# Redesigning an antibody Fv against a Halothiobacillus S4 domain protein

The target was the RNA-binding S4 domain-containing protein from Halothiobacillus.

Target sequence: MANSSANKTKQTELKEQRVDTWLWAARFFKTRSLASTAIEGGKIEINGQPCKKSGKVIRIGDELSIERGETIWVVTISGLSKQRGSATVAQTLYSESPDHLAERLKKAEQKHQNRLMNPSRVKPDQHTRILLRALRGKPL

Starting Fv, numbered sequentially along each chain: VH: EVQLVESGAEVKKPGSSVKVSCKASGYTFTGAEIHWVRQAPGQGLEWMGGIDTEDGSTYYAQKFQGRVTITADESTSTAYMELSSLRSEDTAVYYCAREDGEPQPPYLVWGQGTTVTVSS VL: QSALTQPASVSGSLGQSVTISCTGTSSDVGKLLHVSWYQQHPGKAPNLMIYESYRKSGVSNRFSGSKSGNTASLTISGLQAEDEADYYCSSVDPSRDTVFGGGTKLTVL

A model of the two together, with the target as the first chain:
């Protein structure tokens, strides 16, 4: 019943949304197709349950576990959007547990410090060169 | 050691335009957002807009919509902010700031600021 | 009029503590999502000090951030002369992107 007249009055507040669209709007994945691939590949849980259907509906208050690379993000949906804004605006769509945020920030700082300490002394092997290139950008 | 280096100070007449540059070094330019924040003399910080350097998407504060144009040139690792139809109240220091396009803390790196003075 | 309200000034003596508040005044900004604190010395660019409750690498542990309800706080303990600066909070809003507080001038007596 729910959603019709409120949508017209205030430039619609969504009540629910597909998880693939949300993952893209929140900037966890660059495209909806990449989000769908991650979902179908078992990288996403909703409220502790694995999700393999990219069209699964989510709502504010749902908890997502999002595996990206070797990092698992645990977030609570705090906003919905069918559009993808700036990185700043995307952050309004979720909140992250303090423990997981602290871990991500520590890992990011450690990776930054590792780059600064520097390769000038060391000849990178082929595996290291591939990893550095992958971290800098996405080969799509 | 990421740095953002902005172009030099500008003195402009009302009704003209200014284009400020912001050159990134020490990081890969693509994959970040460059945002612009200004500060009038004795006043606070005001977000103007930004650009996603990977796909070229732009975002503008409503106050500046129609007067501000933000662009980026990947080949020179430089972002630009152009503000048109200048008025005396546009006198300010214009900062660029970098925000990663991944969920990351905002505005870790700032340019040194470009002073734009609009006077007749 | 910023949607984030800070006191215009605060002061404290060397060695004491001060707290700078940042209050969101609308329903969206009042959620205080992704609060950041920036220090700005005269003639310099802002410098990120605190993101949520976490200090940027290299920032003294004399600086700490917290939030409760619609108010975030920056606490600076053991005040030193170099802490004299302007301090800005920021938050995010779905329609306005980054919102800054009006700024607080800290004077160290």
């Amino acid at each position: 019943m729910a959603n019709s007249s409120a949508n017209k009055t205030k430039q619609t507040e969504l009540k629910e949304q597909r998880v693939d669209t949300w993952l893209w709007a929140a900037r966890f994945f660059k495209t909806r197709s990449l989000a769908s691939t991650a979902i179908e590949g078992g990288k996403i849980e909703i409220n502790g349950q694995p999700c393999k259907k990219s069209g699964k509906v989510i709502r504010i208050g749902d908890e997502l576990s999002i595996e990206r690379g070797e990092t698992i993000w645990v977030v609570t949906i705090s906003g919905l959007s069918k559009q993808r804004g700036s990185a700043t605006v995307a952050q309004t769509l979720y909140s992250e547990s303090p423990d997981h945020l602290a871990e991500r920030l520590k890992k990011a700082e450690q990776k930054h410090q590792n780059r600064l300490m520097n390769p000038s002394r060391v000849k990178p092997d082929q595996h290291t060169r591939i990893l550095l290139r992958a971290l800098r950008g996405k080969p799509l | 050691e990421v740095q953002l280096v902005e172009s030099g100070a500008e003195v402009k007449k009302p009704g003209s335009s200014v284009k400020v540059s912001c050159k990134a070094s020490g990081y890969t330019f693509t994959g970040a957002e460059i945002h612009w924040v200004r500060q009038a003399p004795g006043q606070g910080l005001e977000w103007m807009g930004g650009i996603d350097t990977e796909d070229g998407s732009t975002y503008y504060a409503q106050k500046f919509q129609g007067r501000v144009t933000i662009t980026a040139d990947e080949s020179t690792s430089t972002a630009y902010m152009e503000l048109s139809s200048l008025r005396s109240e546009d006198t300010a220091v214009y900062y660029c700031a970098r925000e990663d396009g991944e969920p990351q803390p905002p505005y870790l790196v700032w340019g040194q600021g470009t002073t734009v003075t609009v006077s007749s | 009029q910023s949607a984030l309200t800070q006191p215009a000034s605060v002061s404290g003596s060397l060695g004491q503590s001060v707290t700078i508040s940042c209050t969101g005044t609308s329903s969206d900004v009042g959620k205080l999502l992704h609060v950041s604190w920036y220090q700005q010395h005269p003639g310099k660019a802002p410098n990120l000090m605190i993101y949520e409750s976490y200090r940027k690498s290299g920032v003294s542990n004399r600086f700490s951030g917290s939030k409760s309800g619609n108010t975030a706080s920056l606490t600076i303990s053991g005040l030193q002369a170099e802490d004299e600066a302007d301090y800005y909070c920021s938050s995010v809003d779905p329609s306005r992107d980054t919102v800054f507080g009006g700024g607080t001038k800290l004077t160290v007596l």

None of these binders was made or tested, so all structures and effects on binding are predictions.

## Variant 1: VH Tyr59

VH tyrosine 59 to glutamine was assessed, and the binder was predicted to underperform the starting design. In CDR-H2, the tyrosine had hydrogen-bonded to target Arg27 and lain against target loop residues Gly85 and Ser86. The variant could not be placed reliably on the target. Glutamine can still form hydrogen bonds, so the likelier loss was the flat ring, which suits the exposed backbone around a glycine.

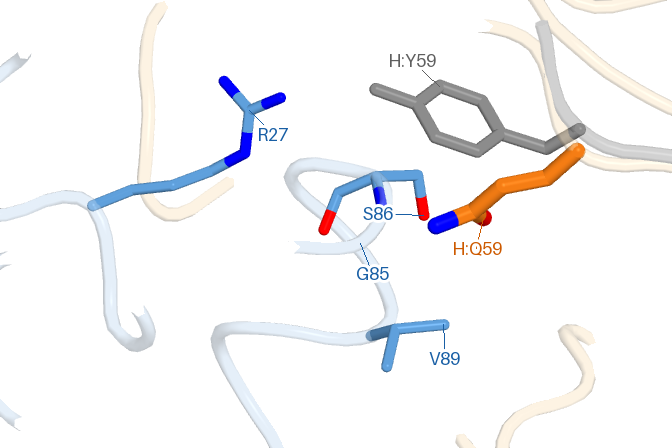
VH tyrosine 59 (gray) to glutamine (orange), with target Arg27, Gly85, Ser86 and Val89 in blue. Each close-up shows one of several predicted models, with close polar atoms joined by dashes; only those that persist from model to model count as bonds in the text.

## Variant 2: VH Tyr27 and VL Thr98

Relative to the starting design, VH tyrosine 27 to aspartate with VL threonine 98 to tyrosine made a poorer predicted binder. VH Tyr27, in CDR-H1, had made no lasting contact, and VL Thr98, in CDR-L3, had only grazed target Thr88. No dependable pose emerged. A disturbed CDR-H1 or crowding by the new ring could have been responsible, but the two changes were not separated.

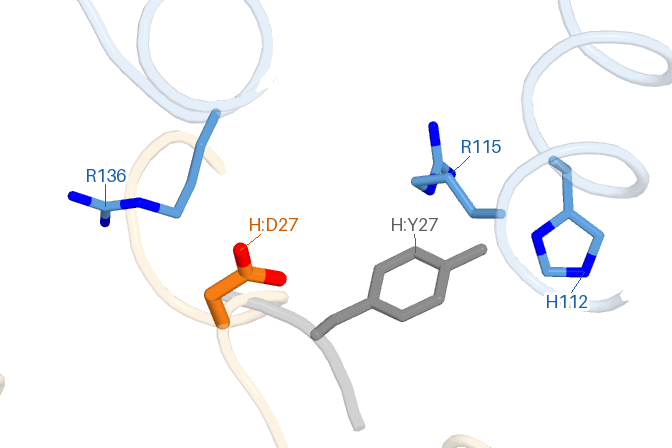
VH tyrosine 27 to aspartate, with target His112, Arg115 and Arg136.

## Variant 3: VL Lys56

Grafting VL lysine 56 to leucine onto the starting design improved its predicted grip on the target. Neither side chain at this CDR-L2 position touched the target consistently. The pose shifted, and VH Glu99 came to rest against target Ala87, but the contacts did not really explain the gain. The leucine was carried forward in the best design so far.

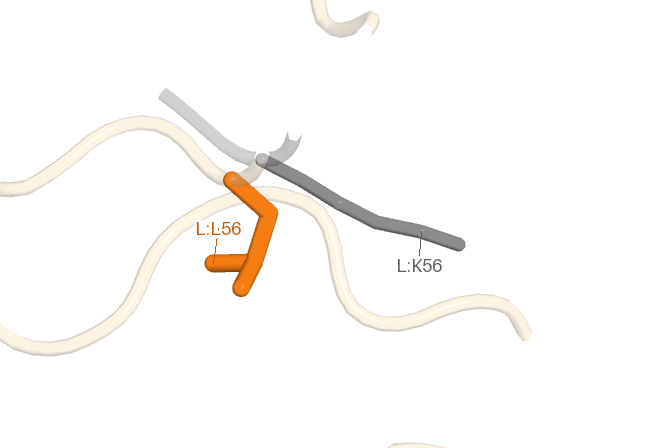
VL lysine 56 to leucine, with no target residue near enough to be drawn.

## Variant 4: VH Glu33 and VL Glu52

Introduced into the best design so far, VH glutamate 33 to proline and VL glutamate 52 to asparagine produced a loss in predicted binding. VH Glu33, in CDR-H1, had formed a salt bridge with target Arg27, sat against Ser86 and Ala87, and hydrogen-bonded to the Ala87 backbone. Proline kept only the packing with Ala87. In CDR-L2, the asparagine gave up a faint contact with target Leu101.

As the pose moved, VH Glu99 lost its contact with target Ala87 and its bond to the Thr88 backbone, and VL Asp97 lost its bond to Thr88. Removing VH Glu33 looked the costlier change, though this pair could not establish that.

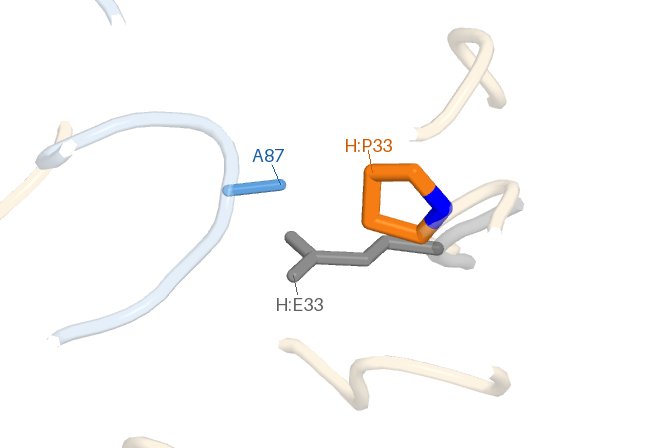
VH glutamate 33 to proline, beside target Ala87.

## Variant 5: VL His34 and Pro94

The changes modelled here were VL histidine 34 to tyrosine and VL proline 94 to asparagine, and they appeared to impair binding severely. The histidine, in CDR-L1, had nestled against target Gln91 and Tyr94 and hydrogen-bonded to their backbones, while the proline, in CDR-L3, had leaned on target Thr92. The variant's placement was uncertain. Tyrosine may have been too large so near the target backbone, or CDR-L3 may have needed the proline's rigidity.

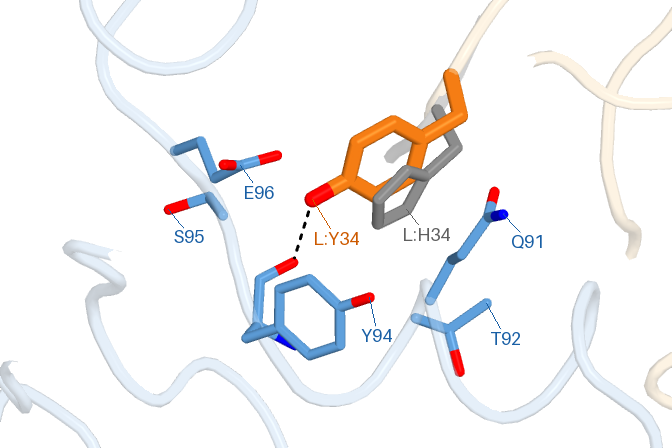
VL histidine 34 to tyrosine, with target Gln91, Thr92 and Tyr94.

## Variant 6: VH Gly26 and VL Tyr51

With VH glycine 26 to asparagine and VL tyrosine 51 to leucine, the binder was predicted to fall far short of the best design so far. The CDR-H1 glycine had no stable contact, whereas the framework tyrosine had packed against Leu101 on a target helix. There was no trustworthy pose to inspect. Leucine may have lacked the ring's reach, although replacing the glycine could also have strained its loop.

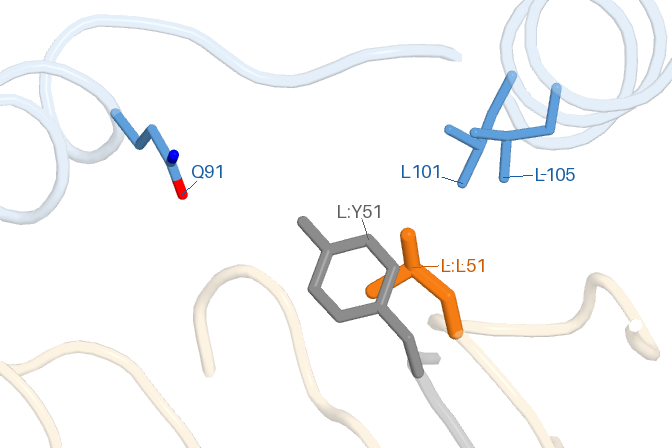
VL tyrosine 51 to leucine, with target Gln91, Leu101 and Leu105.

## Variant 7: VH Glu33

Relative to the best design so far, VH glutamate 33 to proline alone made a much poorer predicted binder. Proline again kept only the packing with target Ala87, and VH Glu99 lost its hold on target Ala87 and Thr88. The shifted pose brought VL Tyr54 and Ser57 into contact with target Glu109, which did not compensate.

This isolated the proline as harmful, probably because it could neither pair with target Arg27 nor accept a hydrogen bond from the Ala87 backbone. The contacts did not explain why the loss had been milder with VL Asn52 present.

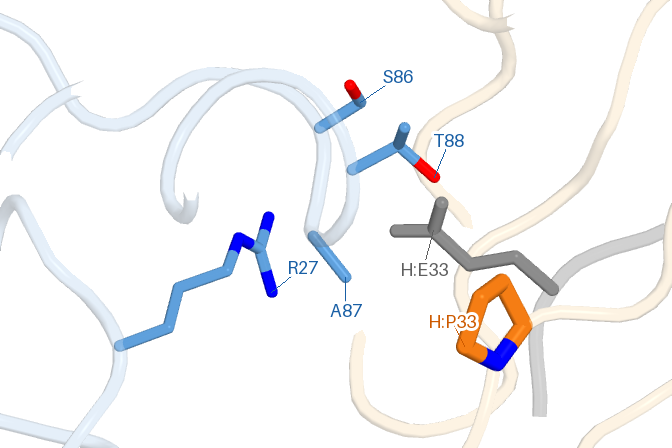
VH glutamate 33 to proline, with target Arg27, Ser86, Ala87 and Thr88.

## Variant 8: VH Glu33 and Glu99

Grafting VH glutamate 33 to isoleucine and VH glutamate 99 to asparagine onto the best design so far greatly loosened its predicted grip. VH Glu99, in CDR-H3, had packed against target Ala87 and Thr88 and bonded to both the side chain and backbone of Thr88. The variant found no convincing pose. Isoleucine cannot form the salt bridge to target Arg27, a plausible cause, but the asparagine's share remained unknown.

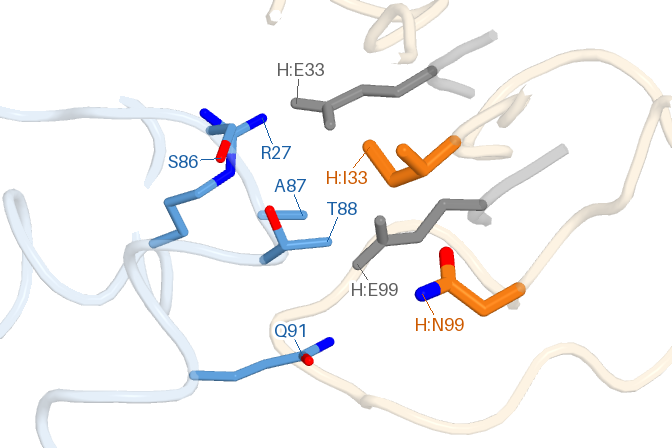
VH glutamate 33 to isoleucine and glutamate 99 to asparagine, with target Arg27, Ser86, Ala87, Thr88 and Gln91.

## Variant 9: VH Glu33 and Glu102

Introduced into the best design so far, VH glutamate 33 to leucine and VH glutamate 102 to alanine lowered predicted binding. The glutamates had formed salt bridges with target Arg27 and Arg68, respectively. The Fv adopted a different pose, in which the leucine only brushed target Arg68 and the CDR-H3 alanine skimmed target Trp73 and Tyr94. The charge pairs may have helped orient the Fv, though neither change could be blamed alone.

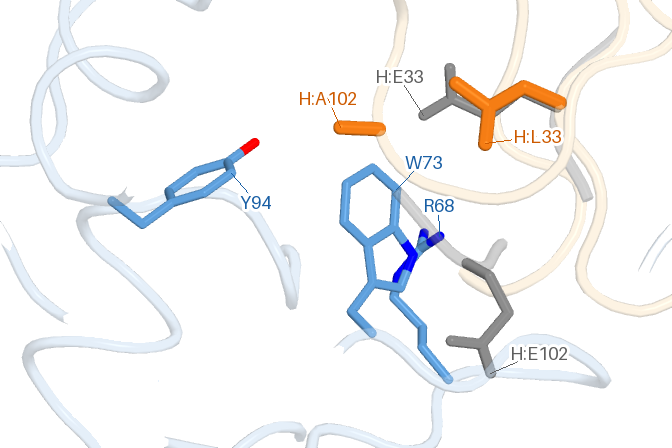
VH glutamate 33 to leucine and glutamate 102 to alanine, with target Arg68, Trp73 and Tyr94.

## Variant 10: VH Glu99 and VL Lys31

Modelled together, VH glutamate 99 to isoleucine and VL lysine 31 to arginine appeared to enhance binding. In a shifted pose, the isoleucine gave up the hydrogen bonds to target Thr88 and touched Ala87 and Thr88 only lightly. The CDR-L1 arginine grazed target Ser78, as the lysine had, and also just reached Thr92.

Such thin contacts did not account for the gain. Burying a carboxylate may have cost more than its hydrogen bonds repaid, or arginine's reach may have helped. Both changes were carried forward.

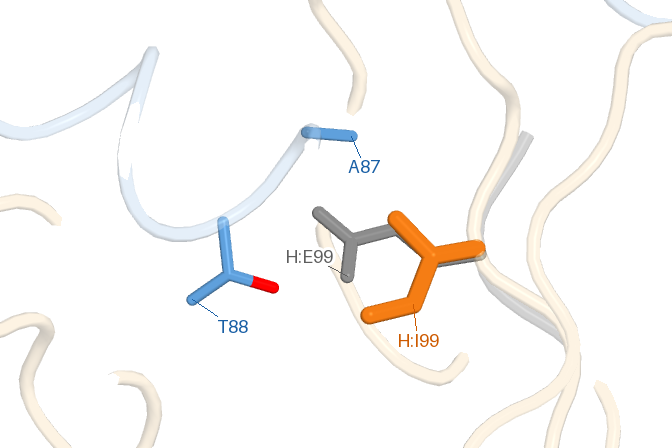
VH glutamate 99 to isoleucine, with target Ala87 and Thr88.

## Variant 11: VH Gly26 and VL Asp97

VH glycine 26 to alanine was assessed with VL aspartate 97 to threonine, and the binder was predicted to underperform the best design so far by a wide margin. The CDR-L3 aspartate had hydrogen-bonded to target Ser86 and Thr88 and packed against Thr88 and Val89. Threonine scarcely reached the latter two, and VH position 26 still made no regular contact. As the pose shifted, target Arg27 lost its bond to VH Tyr59 and gained one to the VH Gly101 backbone.

A carboxylate suits hydroxyl groups at the start of a helix, so its removal was the likelier cause. Still, both variants that replaced VH Gly26 fared badly, leaving a role for the glycine open.

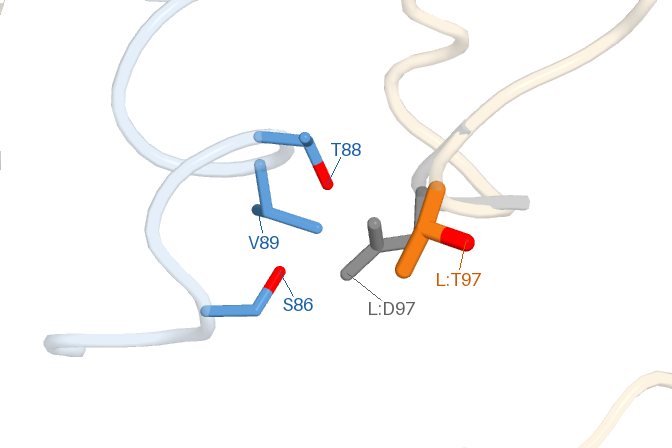
VL aspartate 97 to threonine, with target Ser86, Thr88 and Val89.

## Variant 12: VH Tyr59

Relative to the best design so far, VH tyrosine 59 to phenylalanine made a roughly equivalent predicted binder. The hydrogen bond to target Arg27 disappeared, while the ring stayed against Gly85 and Ser86. Taken with the glutamine variant, this suggested that the ring mattered more than the hydroxyl. Tyrosine was retained.

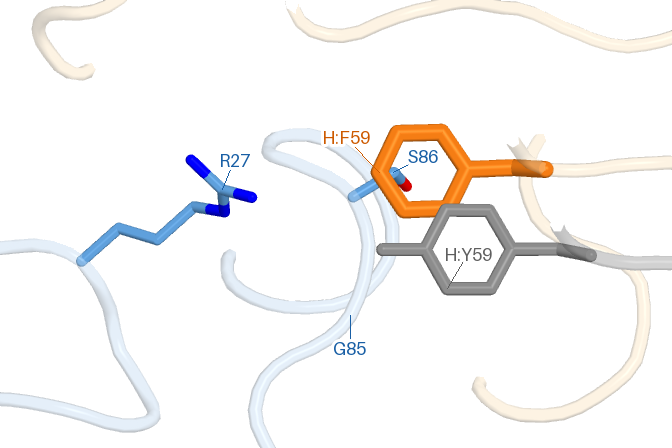
VH tyrosine 59 to phenylalanine, with target Arg27, Gly85 and Ser86.

## Variant 13: VL His34

Grafting VL histidine 34 to proline onto the best design so far tightened its predicted grip. Proline gave up the bonds to the backbones of target Gln91 and Tyr94 and settled against Gln91 and Thr92. With the pose adjusted, VH Tyr107 met target Thr88 and VL Val92 met target Val89, while VL Asp97 stopped packing against Thr88.

A compact, rigid residue may have let the Fv fit this helix more closely, consistent with the poor showing of the variant with tyrosine here. The proline was carried forward.

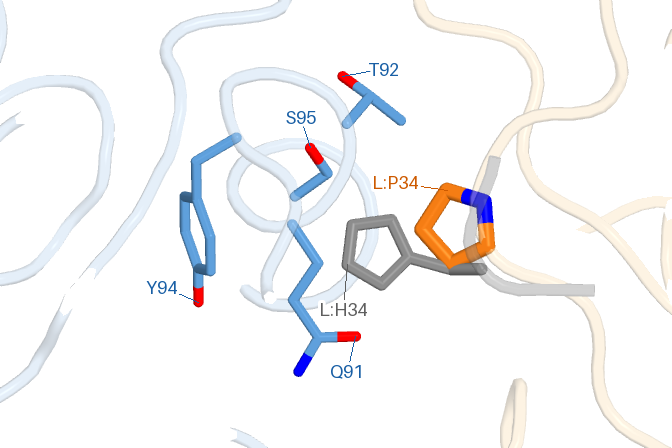
VL histidine 34 to proline, with target Gln91, Thr92, Tyr94 and Ser95.

## Variant 14: VL Arg96

Introduced into the best design so far, VL arginine 96 to leucine produced a large loss in predicted binding. The CDR-L3 arginine had no persistent target contact, whereas leucine packed against target Val89. The pose shifted and VL Leu33 reached target Gln91, but VL Pro34 left Gln91 and Thr92, and VH Tyr107 left Thr88. The new hydrophobic contact may have drawn the Fv out of a better fit, and the arginine was kept.

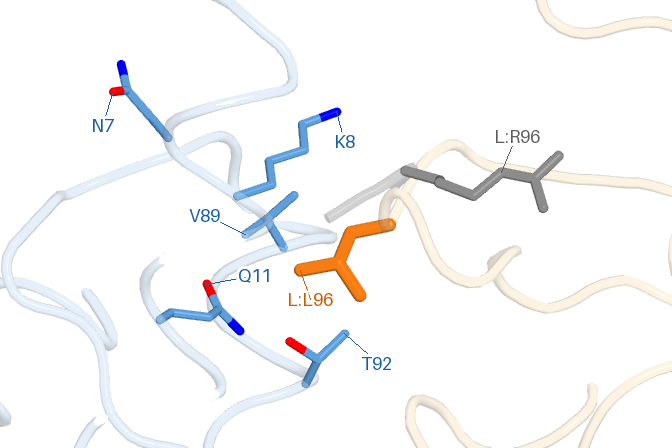
VL arginine 96 to leucine, with target Asn7, Lys8, Gln11, Val89 and Thr92.

## The final design and what the target wants

Variant 13 was the best overall, combining VH Ile99 with VL Arg31, Pro34 and Leu56. It was predicted to bind far better than the starting design, with a confidently modelled interface.

Final sequence: VH: EVQLVESGAEVKKPGSSVKVSCKASGYTFTGAEIHWVRQAPGQGLEWMGGIDTEDGSTYYAQKFQGRVTITADESTSTAYMELSSLRSEDTAVYYCARIDGEPQPPYLVWGQGTTVTVSS VL: QSALTQPASVSGSLGQSVTISCTGTSSDVGRLLPVSWYQQHPGKAPNLMIYESYRLSGVSNRFSGSKSGNTASLTISGLQAEDEADYYCSSVDPSRDTVFGGGTKLTVL

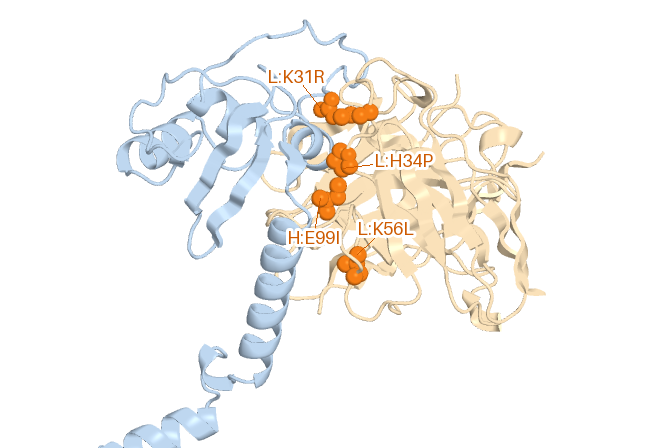
The final complex, with the target pale blue, the binder pale orange and the changed side chains as orange spheres.

On VH, the predictions favored acidic residues facing the target's basic loop: Glu33 and Asp52 paired with target Arg27, and Glu54 with Lys30, although only Glu33 was varied. They also favored an aromatic ring at VH 59 over target Gly85 and Ser86.

Along the target helix from Ala87 to Thr92, the preferred surface was largely nonpolar, formed by VH Ile99, Pro106 and Tyr107 and VL Leu33, Pro34, Val92 and Pro94, with VL Asp97 bonding to target Ser86 and Thr88. The rings of VL Tyr51 and Tyr54 covered the helical patch around target Leu101. VL Leu56 helped without a steady contact, while VH Ile99 and VL Arg31 were supported only as a pair.

The predictions argued against replacing VH Glu33 with a nonpolar residue, removing the ring at VH 59, or putting leucine at VL 96. Paired changes also counselled caution at VH Gly26 and VL Tyr51, Pro94 and Asp97, and against bulk at VL 34. Hydrogen bonds from VH 59, VH 99 and VL 34 appeared dispensable, whereas every variant that removed the charge at VH 33 was predicted to bind less well.